The target is an IS110 family transposase from Pseudomonadota, possibly a single domain of it: MWGGRGTIRRTLYLAAVTASRFDPRFRAFKAHLLAAGKARKLGIVACARKLLTVLNAMMRTGTTYRDATA

The starting binder is a nanobody, numbered sequentially along its chain: QVQLVESGGGSVQAGGSLRLSCAASGNTDSIIYMGWFRQGPGKEREGVASINRNGGSTYYTDSVKGRFTISQDNAKNTIYLQMNSLKPEDTAMYFCAGLYLGPDYYGRPRLAKYWGRGTQVTVSS

The predicted pose of the binder on its target:
């Protein structure tokens, strides 16, 4: 049985936190939002949305993670 | 590790139908998308259809809209592709793909894409 929606949501959020700290492209994106006055939690949510866009590209067009985050 | 096994390919006359299956096994709880790609002779691999495990939303490439339907059976960790009104240009090797986003051994987020070995679909005029 595939996992529940809560498990996927937690994993996406955790991945966004991790990417925002360690992936240069997501880190720069988060830093830009914080410099524009966004709260830290809103920055992480924005990173999660960006990550979801990357995942959609990987599944729809076969774009690699690297190319989708460029 | 995740394994994906396709089945249901074969030969059919134009206008016919086929139903592909892809069963996932292993660490399937963190597979967030599954879908189908295809590669025809002399062509690059292209996305055909995908389904978001969360909420079940779907995507189709334009050339198959209205003819192909992707679906999932959560209890069996399986997706299906119902292919109706098949055309010779649908002839291709069809690959199942799964997008894993979940913990590694140390609990850190891991993103990985898994592929099946493919199943051949051949549509004769």
């Amino acid at each position: 049985m595939w996992g529940g929606r809560g498990t996927i949501r937690r994993t996406l959020y955790l991945a966004a936190v991790t990417a925002s700290r360690f992936d240069p492209r997501f880190r720069a994106f988060k830093a830009h939002l914080l410099a524009a006055g966004k709260a830290r939690k809103l920055g992480i949510v924005a990173c999660a949305r960006k990550l979801l866009t990357v995942l959609n590209a990987m599944m729809r067009t076969g774009t690699t993670y690297r190319d989708a985050t460029a | 590790q995740v394994q994906l096994v396709e089945s249901g390919g074969g030969s059919v006359q134009a206008g016919g139908s086929l139903r592909l299956s892809c069963a996932a096994s292993g660490n399937t709880d963190s597979i967030i998308y599954m879908g189908w790609f295809r590669q025809g002779p002399g062509k690059e691999r292209e996305g055909v259809a995908s389904i978001n495990r969360n909420g079940g939303s779907t995507y189709y490439t334009d050339s198959v809209k209205g003819r192909f339907t992707i679906s999932q059976d959560n209890a069996k960790n399986t997706i299906y592709l119902q292919m109706n009104s098949l055309k010779p240009e649908d002839t291709a090797m069809y690959f199942c793909a799964g997008l894993y986003l979940g913990p590694d051994y140390y609990g850190r987020p891991r993103l990985a894409k898994y592929w099946g070995r493919g199943t051949q679909v051949t549509v004769s005029s």

All binding outcomes here come from computed assessments of predicted structures, and nothing is measured.

The first mutant changes the binder with T28V, D29I, Y33T and G102E. In CDR1, Y33 lies against target L52, N56 and M59 and hydrogen bonds to N56, while the other three residues only graze the target. The modelled interface deteriorates sharply, leaving no reliable pose. Threonine lacks the reach and flat surface of tyrosine, so Y33T is the likeliest cause, though it is not tested alone.

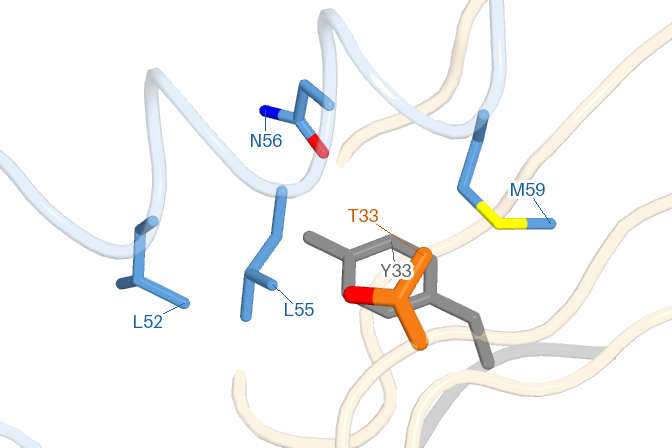
Binder change Y33T, with the old side chain in gray, the new one in orange, and target L52, L55, N56 and M59 in blue. Each close-up shows one of several predicted models, with close polar atoms joined by dashes; a bond that most other predictions lack is treated as absent in the text.

Again from the starting design, the next mutant combines I31S, R53W, R110A and K113S. Binder R53 in CDR2 rests on target W2, and K113 in CDR3 hydrogen bonds to the backbone of target M58. Binder I31 and R110 have no consistent partner. Predicted binding is far weaker, and the nanobody cannot be placed with confidence. Serine may be too short to keep the backbone bond, but the other changes could also contribute.

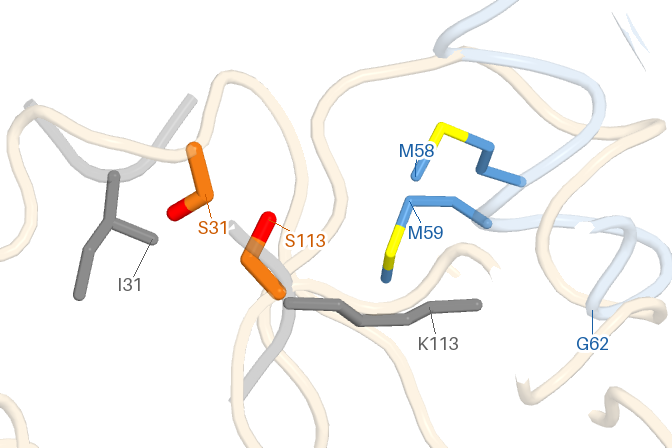
K113S and I31S, overlaid on the earlier pose, with target M58, M59 and G62.

I32V, M34F, N54D and G102K come together. In CDR1, I32 touches target I8 and L55, and M34 touches target W2. N54 in CDR2 meets target R5 and I8, while G102 in CDR3 brushes target T11. This mutant ranks far worse and has no dependable pose. Disturbing several contacts around target W2 and I8 at once may be responsible.

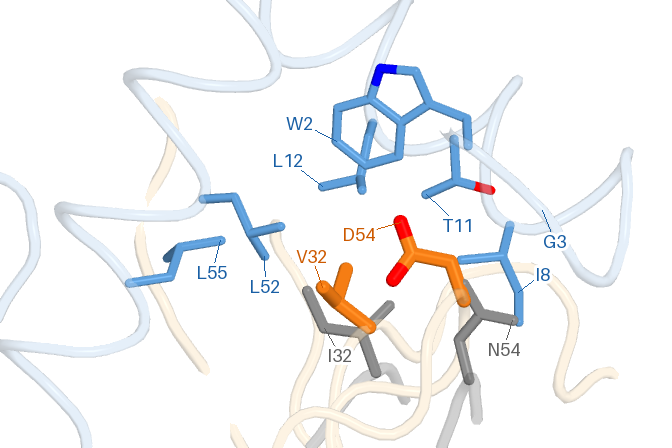
N54D and I32V, with target residues including W2, I8, L12 and L55.

Two CDR2 changes follow, S50M and N54Y. Binder S50 sits against target M59, and binder N54 against target R5 and I8. The pair is predicted to diminish binding greatly. Both new side chains need more room, but without a trustworthy pose there are no contacts to show whether either is at fault.

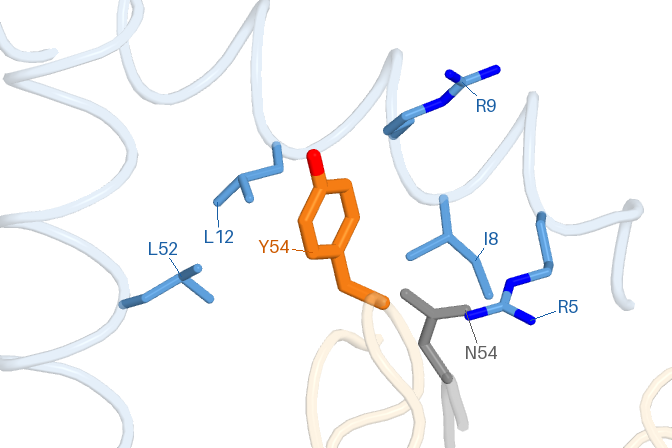
N54Y beside target R5, I8, R9, L12 and L52.

The next mutant pairs N54D with K113V, altering the binder's contact with target R5 and I8 and its hydrogen bond to the target M58 backbone. The modelled interaction gets much weaker, and no clear pose emerges. A valine side chain cannot donate a hydrogen bond, which offers one explanation. N54D also appears in an earlier poor mutant, so it remains a suspect too.

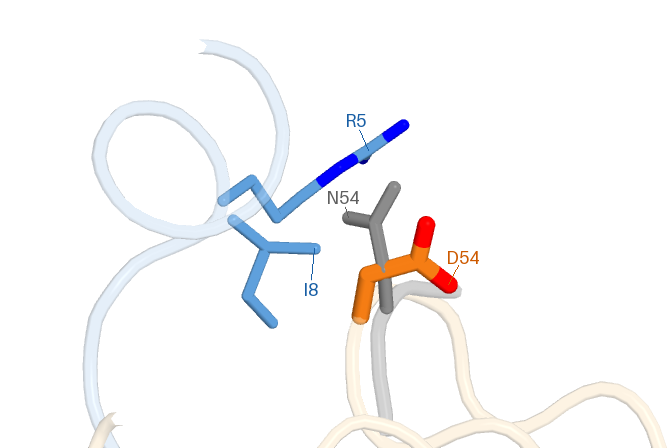
N54D, overlaid on the earlier pose, with target R5 and I8.

K113R is made alone, replacing the CDR3 lysine that bonds to the backbone of target M58. The modelled interface improves, and this mutant becomes the running best. R113 keeps that bond, adds bonds to the backbones of target G62 and T63, and packs against M58 and G62. Arginine's broad guanidinium group can donate hydrogen bonds in several directions, which probably suits the carbonyls exposed where the target helix gives way to a loop. Elsewhere, binder A97 gains contact with target M59, while binder Y33 stops packing against target N56.

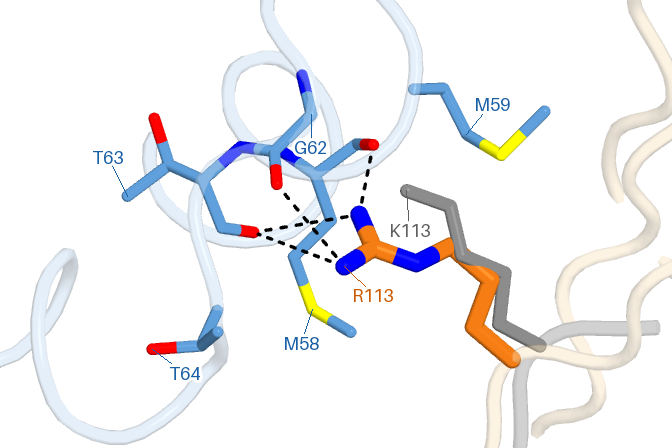
K113R with target M58, M59, G62, T63 and T64.

On this background come T28S, N54V, L101P and R113F. Binder T28 skims target W2, and binder N54 now touches target G4, R5 and I8, bonding to the R5 backbone. In CDR3, L101 covers target T11, L12 and A15, and R113 holds the backbone of target M58, G62 and T63. The mutant ranks far worse than the running best, with no credible pose. Phenylalanine cannot make arginine's side-chain hydrogen bonds and proline may distort CDR3, but their effects cannot be separated from the rest.

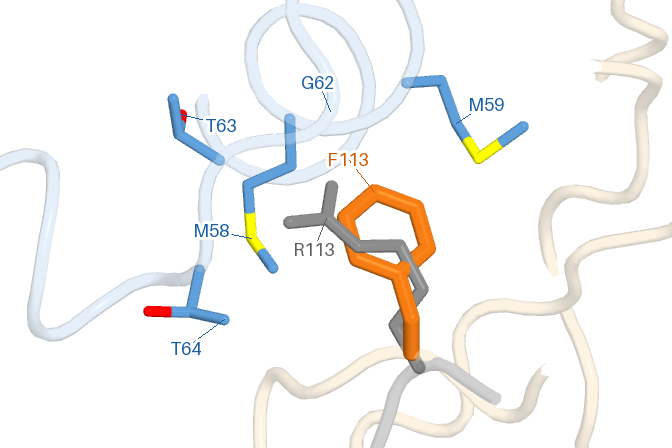
R113F with target M58, M59, G62, T63 and T64.

G35R and R53F change a CDR1 glycine that lightly touches target M59 and the CDR2 arginine that lies on target W2. Predicted binding is much weaker, and the binder's placement is uncertain. Position 35 usually has little space around it in this fold, so an arginine there may crowd the surface that receives target M59, although this mutant does not isolate it.

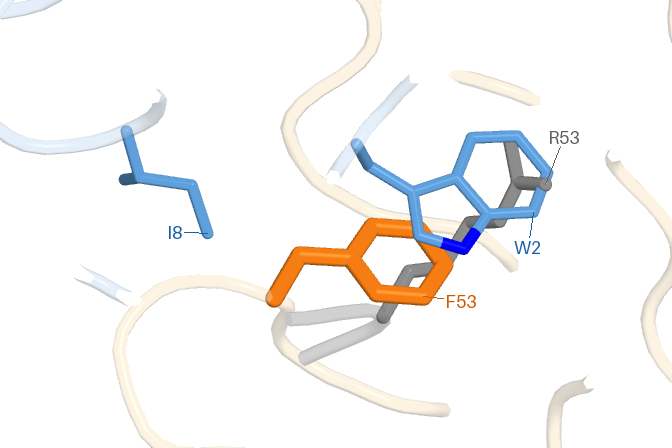
R53F with target W2 and I8.

Next are Y59E and L99M. Binder Y59 in CDR2 leans on target R60, and L99 in CDR3 nestles among target L55, M58 and M59. The modelled interface deteriorates severely, and no pose is well supported. Glutamate might seem a natural partner for arginine, but it gives up the ring that R60 lies against. Methionine may also fit the hydrophobic patch less snugly than branched leucine, and either change could explain the loss.

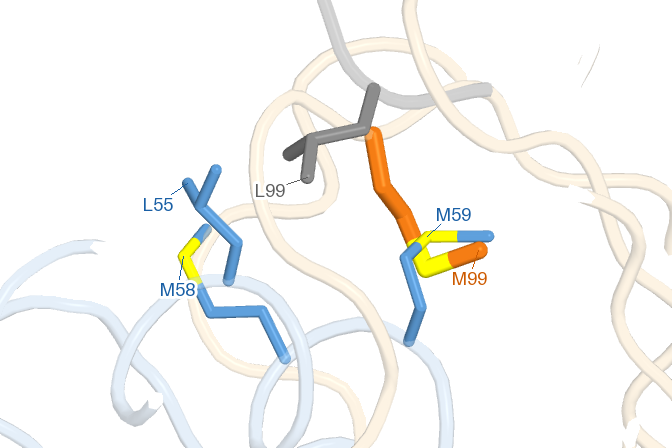
L99M, overlaid on the earlier pose, with target L55, M58 and M59.

S50P and L101M replace the binder serine next to target M59 and the binder leucine over target T11, L12 and A15. Together they are predicted to diminish binding greatly, leaving no convincing pose. Proline removes a backbone hydrogen bond donor and could disrupt the strand leading into the CDR2 loop, so the result says little about L101M itself.

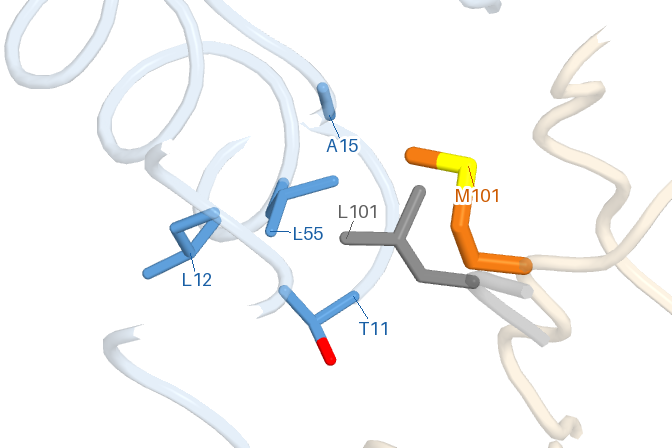
L101M, overlaid on the earlier pose, with target T11, L12, A15 and L55.

R53F returns, this time with P109Y. Binder R53 touches target W2, and P109 in CDR3 touches target A15 and T18. Predicted binding is stronger, and both changes join K113R in the running best. F53 contacts target M1, while Y109 spreads across target T11, L14 and A15 and bonds to T18 through its own backbone. Binder R108 reaches target F22 and binder Y33 again packs against target N56, although binder I32 loses target I8 and binder N54 loses target R5. The tyrosine's coverage of the helix plausibly helps, but the gain belongs to the pair. Since F53 is tolerated here, G35R looks the likelier cause of the earlier loss.

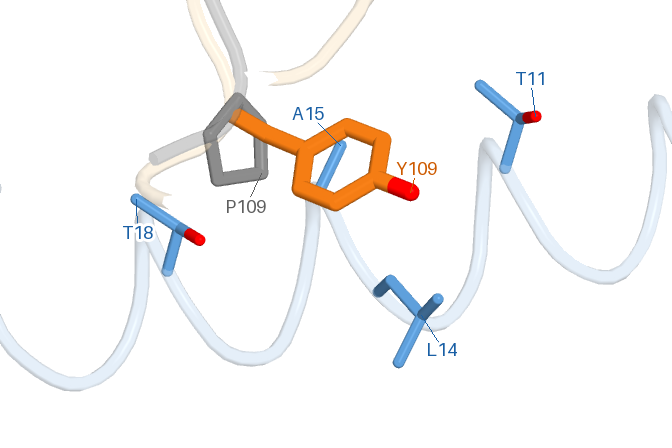
P109Y with target T11, L14, A15 and T18.

Y33F and Y109K alter two binder tyrosines. Y33 packs against target L52, L55, N56 and M59 and hydrogen bonds to N56, and Y109 lies along target T11, L14 and A15 with its backbone bonded to T18. The mutant ranks worse. F33 keeps the packing but loses the hydrogen bond, and K109 only grazes target T11 and L14. Binder R108 also leaves target F22, while binder I32 and L101 gain target I8 and L12, respectively. The thinner CDR3 contact is a likely reason, though the missing hydroxyl at 33 may matter too.

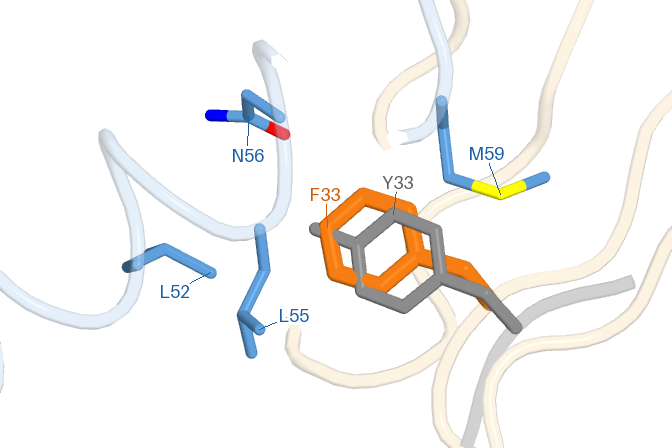
Y33F with target L52, L55, N56 and M59.

Another CDR2 mutant carries N54Y and Y59Q. In the running best, binder N54 touches only target I8, and binder Y59 rests on target R60. The modelled interaction gets far weaker. Yet Y54 reaches target I8, R9, L12 and L52, and Q59 keeps target R60 while bonding to the backbone of target N56. Binder I32 also gains target L55, and binder Q72 and N74 hydrogen bond to target W2. These contacts do not explain the drop, and they show that a busier interface need not rank better.

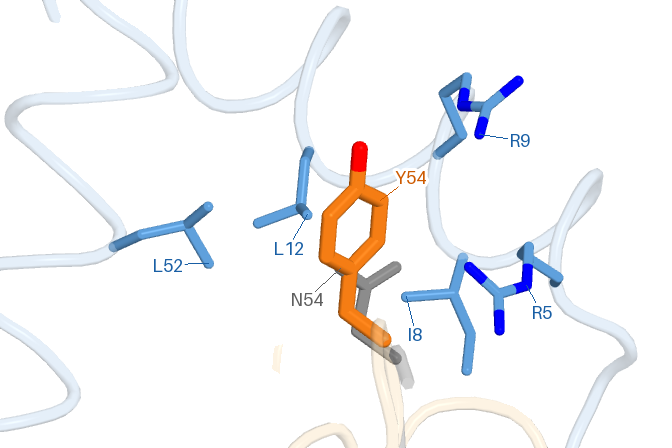
N54Y with target R5, I8, R9, L12 and L52.

N54Y is then combined with T28F, S50H and A97V. Binder T28 shares a backbone hydrogen bond with target M1, binder N54 touches target I8, and binder S50 and A97 both meet target M59. The set is predicted to boost binding, and all four changes enter the running best. F28 lies against target W2, H50 and V97 stay on target M59, and Y54 again spans target I8, R9, L12 and L52. Binder I32 gains target I8 and L55, and framework F37 gains target T61. Fuller packing seems to outweigh the loss of hydrogen bonds from binder Y33 to target N56 and from binder R113 to target M58, though no single change can be credited. Because Y54 has the same partners as in the previous mutant, suspicion there shifts toward Y59Q.

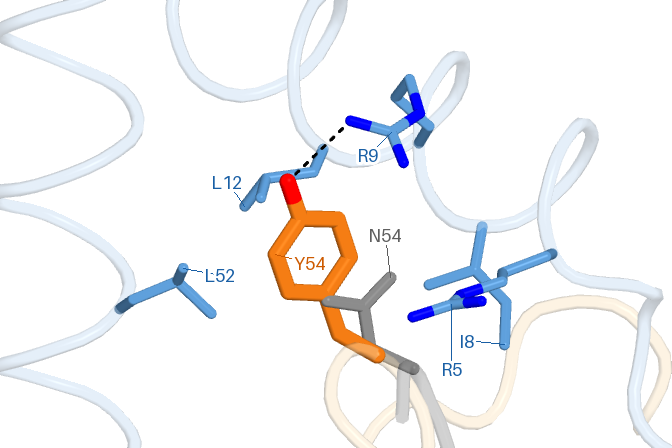
N54Y among target R5, I8, R9, L12 and L52.

Y54R alone replaces the binder ring that covers target I8, R9, L12 and L52. Predicted binding is weaker. R54 finds no steady partner, and binder I31, I32 and L101 lose target W2, L55 and L12, respectively. Gains elsewhere, from binder G47 to target R60, binder Y109 to target T18 and binder R113 to target M58, do not compensate. This largely hydrophobic patch probably suits a ring better than a positive charge, which target R9 may also repel.

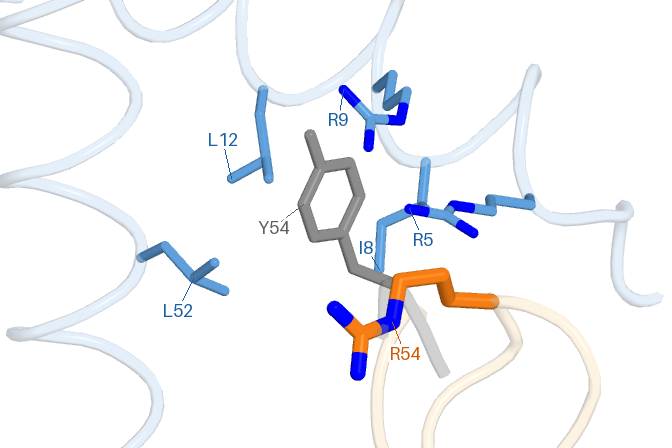
Y54R with target R5, I8, R9, L12 and L52.

H50S and R113I are tried together. Binder H50 touches target M59, while binder R113 lies against target M58 and bonds to the backbones of G62 and T63. The mutant ranks far worse and gives no reliable pose. Serine at 50 is present in earlier running bests, so the likelier cause is isoleucine's inability to hydrogen bond to the target loop through its side chain.

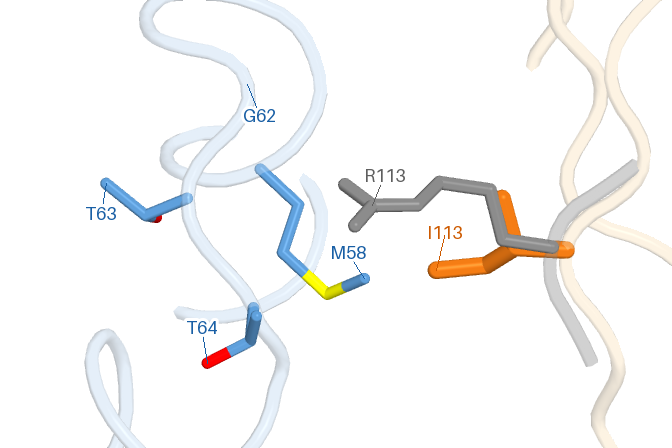
R113I, overlaid on the earlier pose, with target M58, G62, T63 and T64.

The best design overall carries T28F, S50H, R53F, N54Y, A97V, P109Y and K113R. It ranks far better than the start, and its interface is predicted with moderate confidence.

Its sequence is: QVQLVESGGGSVQAGGSLRLSCAASGNFDSIIYMGWFRQGPGKEREGVAHINFYGGSTYYTDSVKGRFTISQDNAKNTIYLQMNSLKPEDTAMYFCVGLYLGPDYYGRYRLARYWGRGTQVTVSS

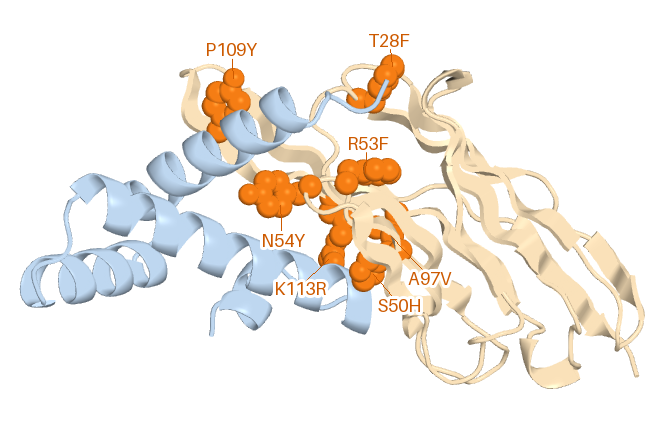
The whole final complex, with the target in pale blue, the binder in pale orange and side chains that differ from the start as orange spheres.

The predictions favor a binder that surrounds target L55, M58 and M59 with mostly hydrophobic and aromatic side chains, here Y33, F37, H50, V97, L99 and L111. Beside this patch, binder position 113 appears to need a long hydrogen bond donor for the backbone of target G62 and T63. Arginine ranks better than lysine in a direct comparison, and every mutant with serine, valine, phenylalanine or isoleucine there ranks far worse, although each carries other changes.

Aromatic residues are also favored around the target's first helix and N-terminus. Binder Y54 covers target I8, R9, L12 and L52 and ranks better than arginine. Binder L101 and Y109 cover the helix face from target T11 to T18, and binder F28 and F53 join I31 and M34 around target W2 in the final model. Support for F28, F53 and Y109 comes only from combined changes. On similarly indirect evidence, the predictions favor keeping binder Y59 against target R60 and avoiding a small residue at binder position 33, a bulky charged one at 35, lysine at 109, and proline at 50 or 101.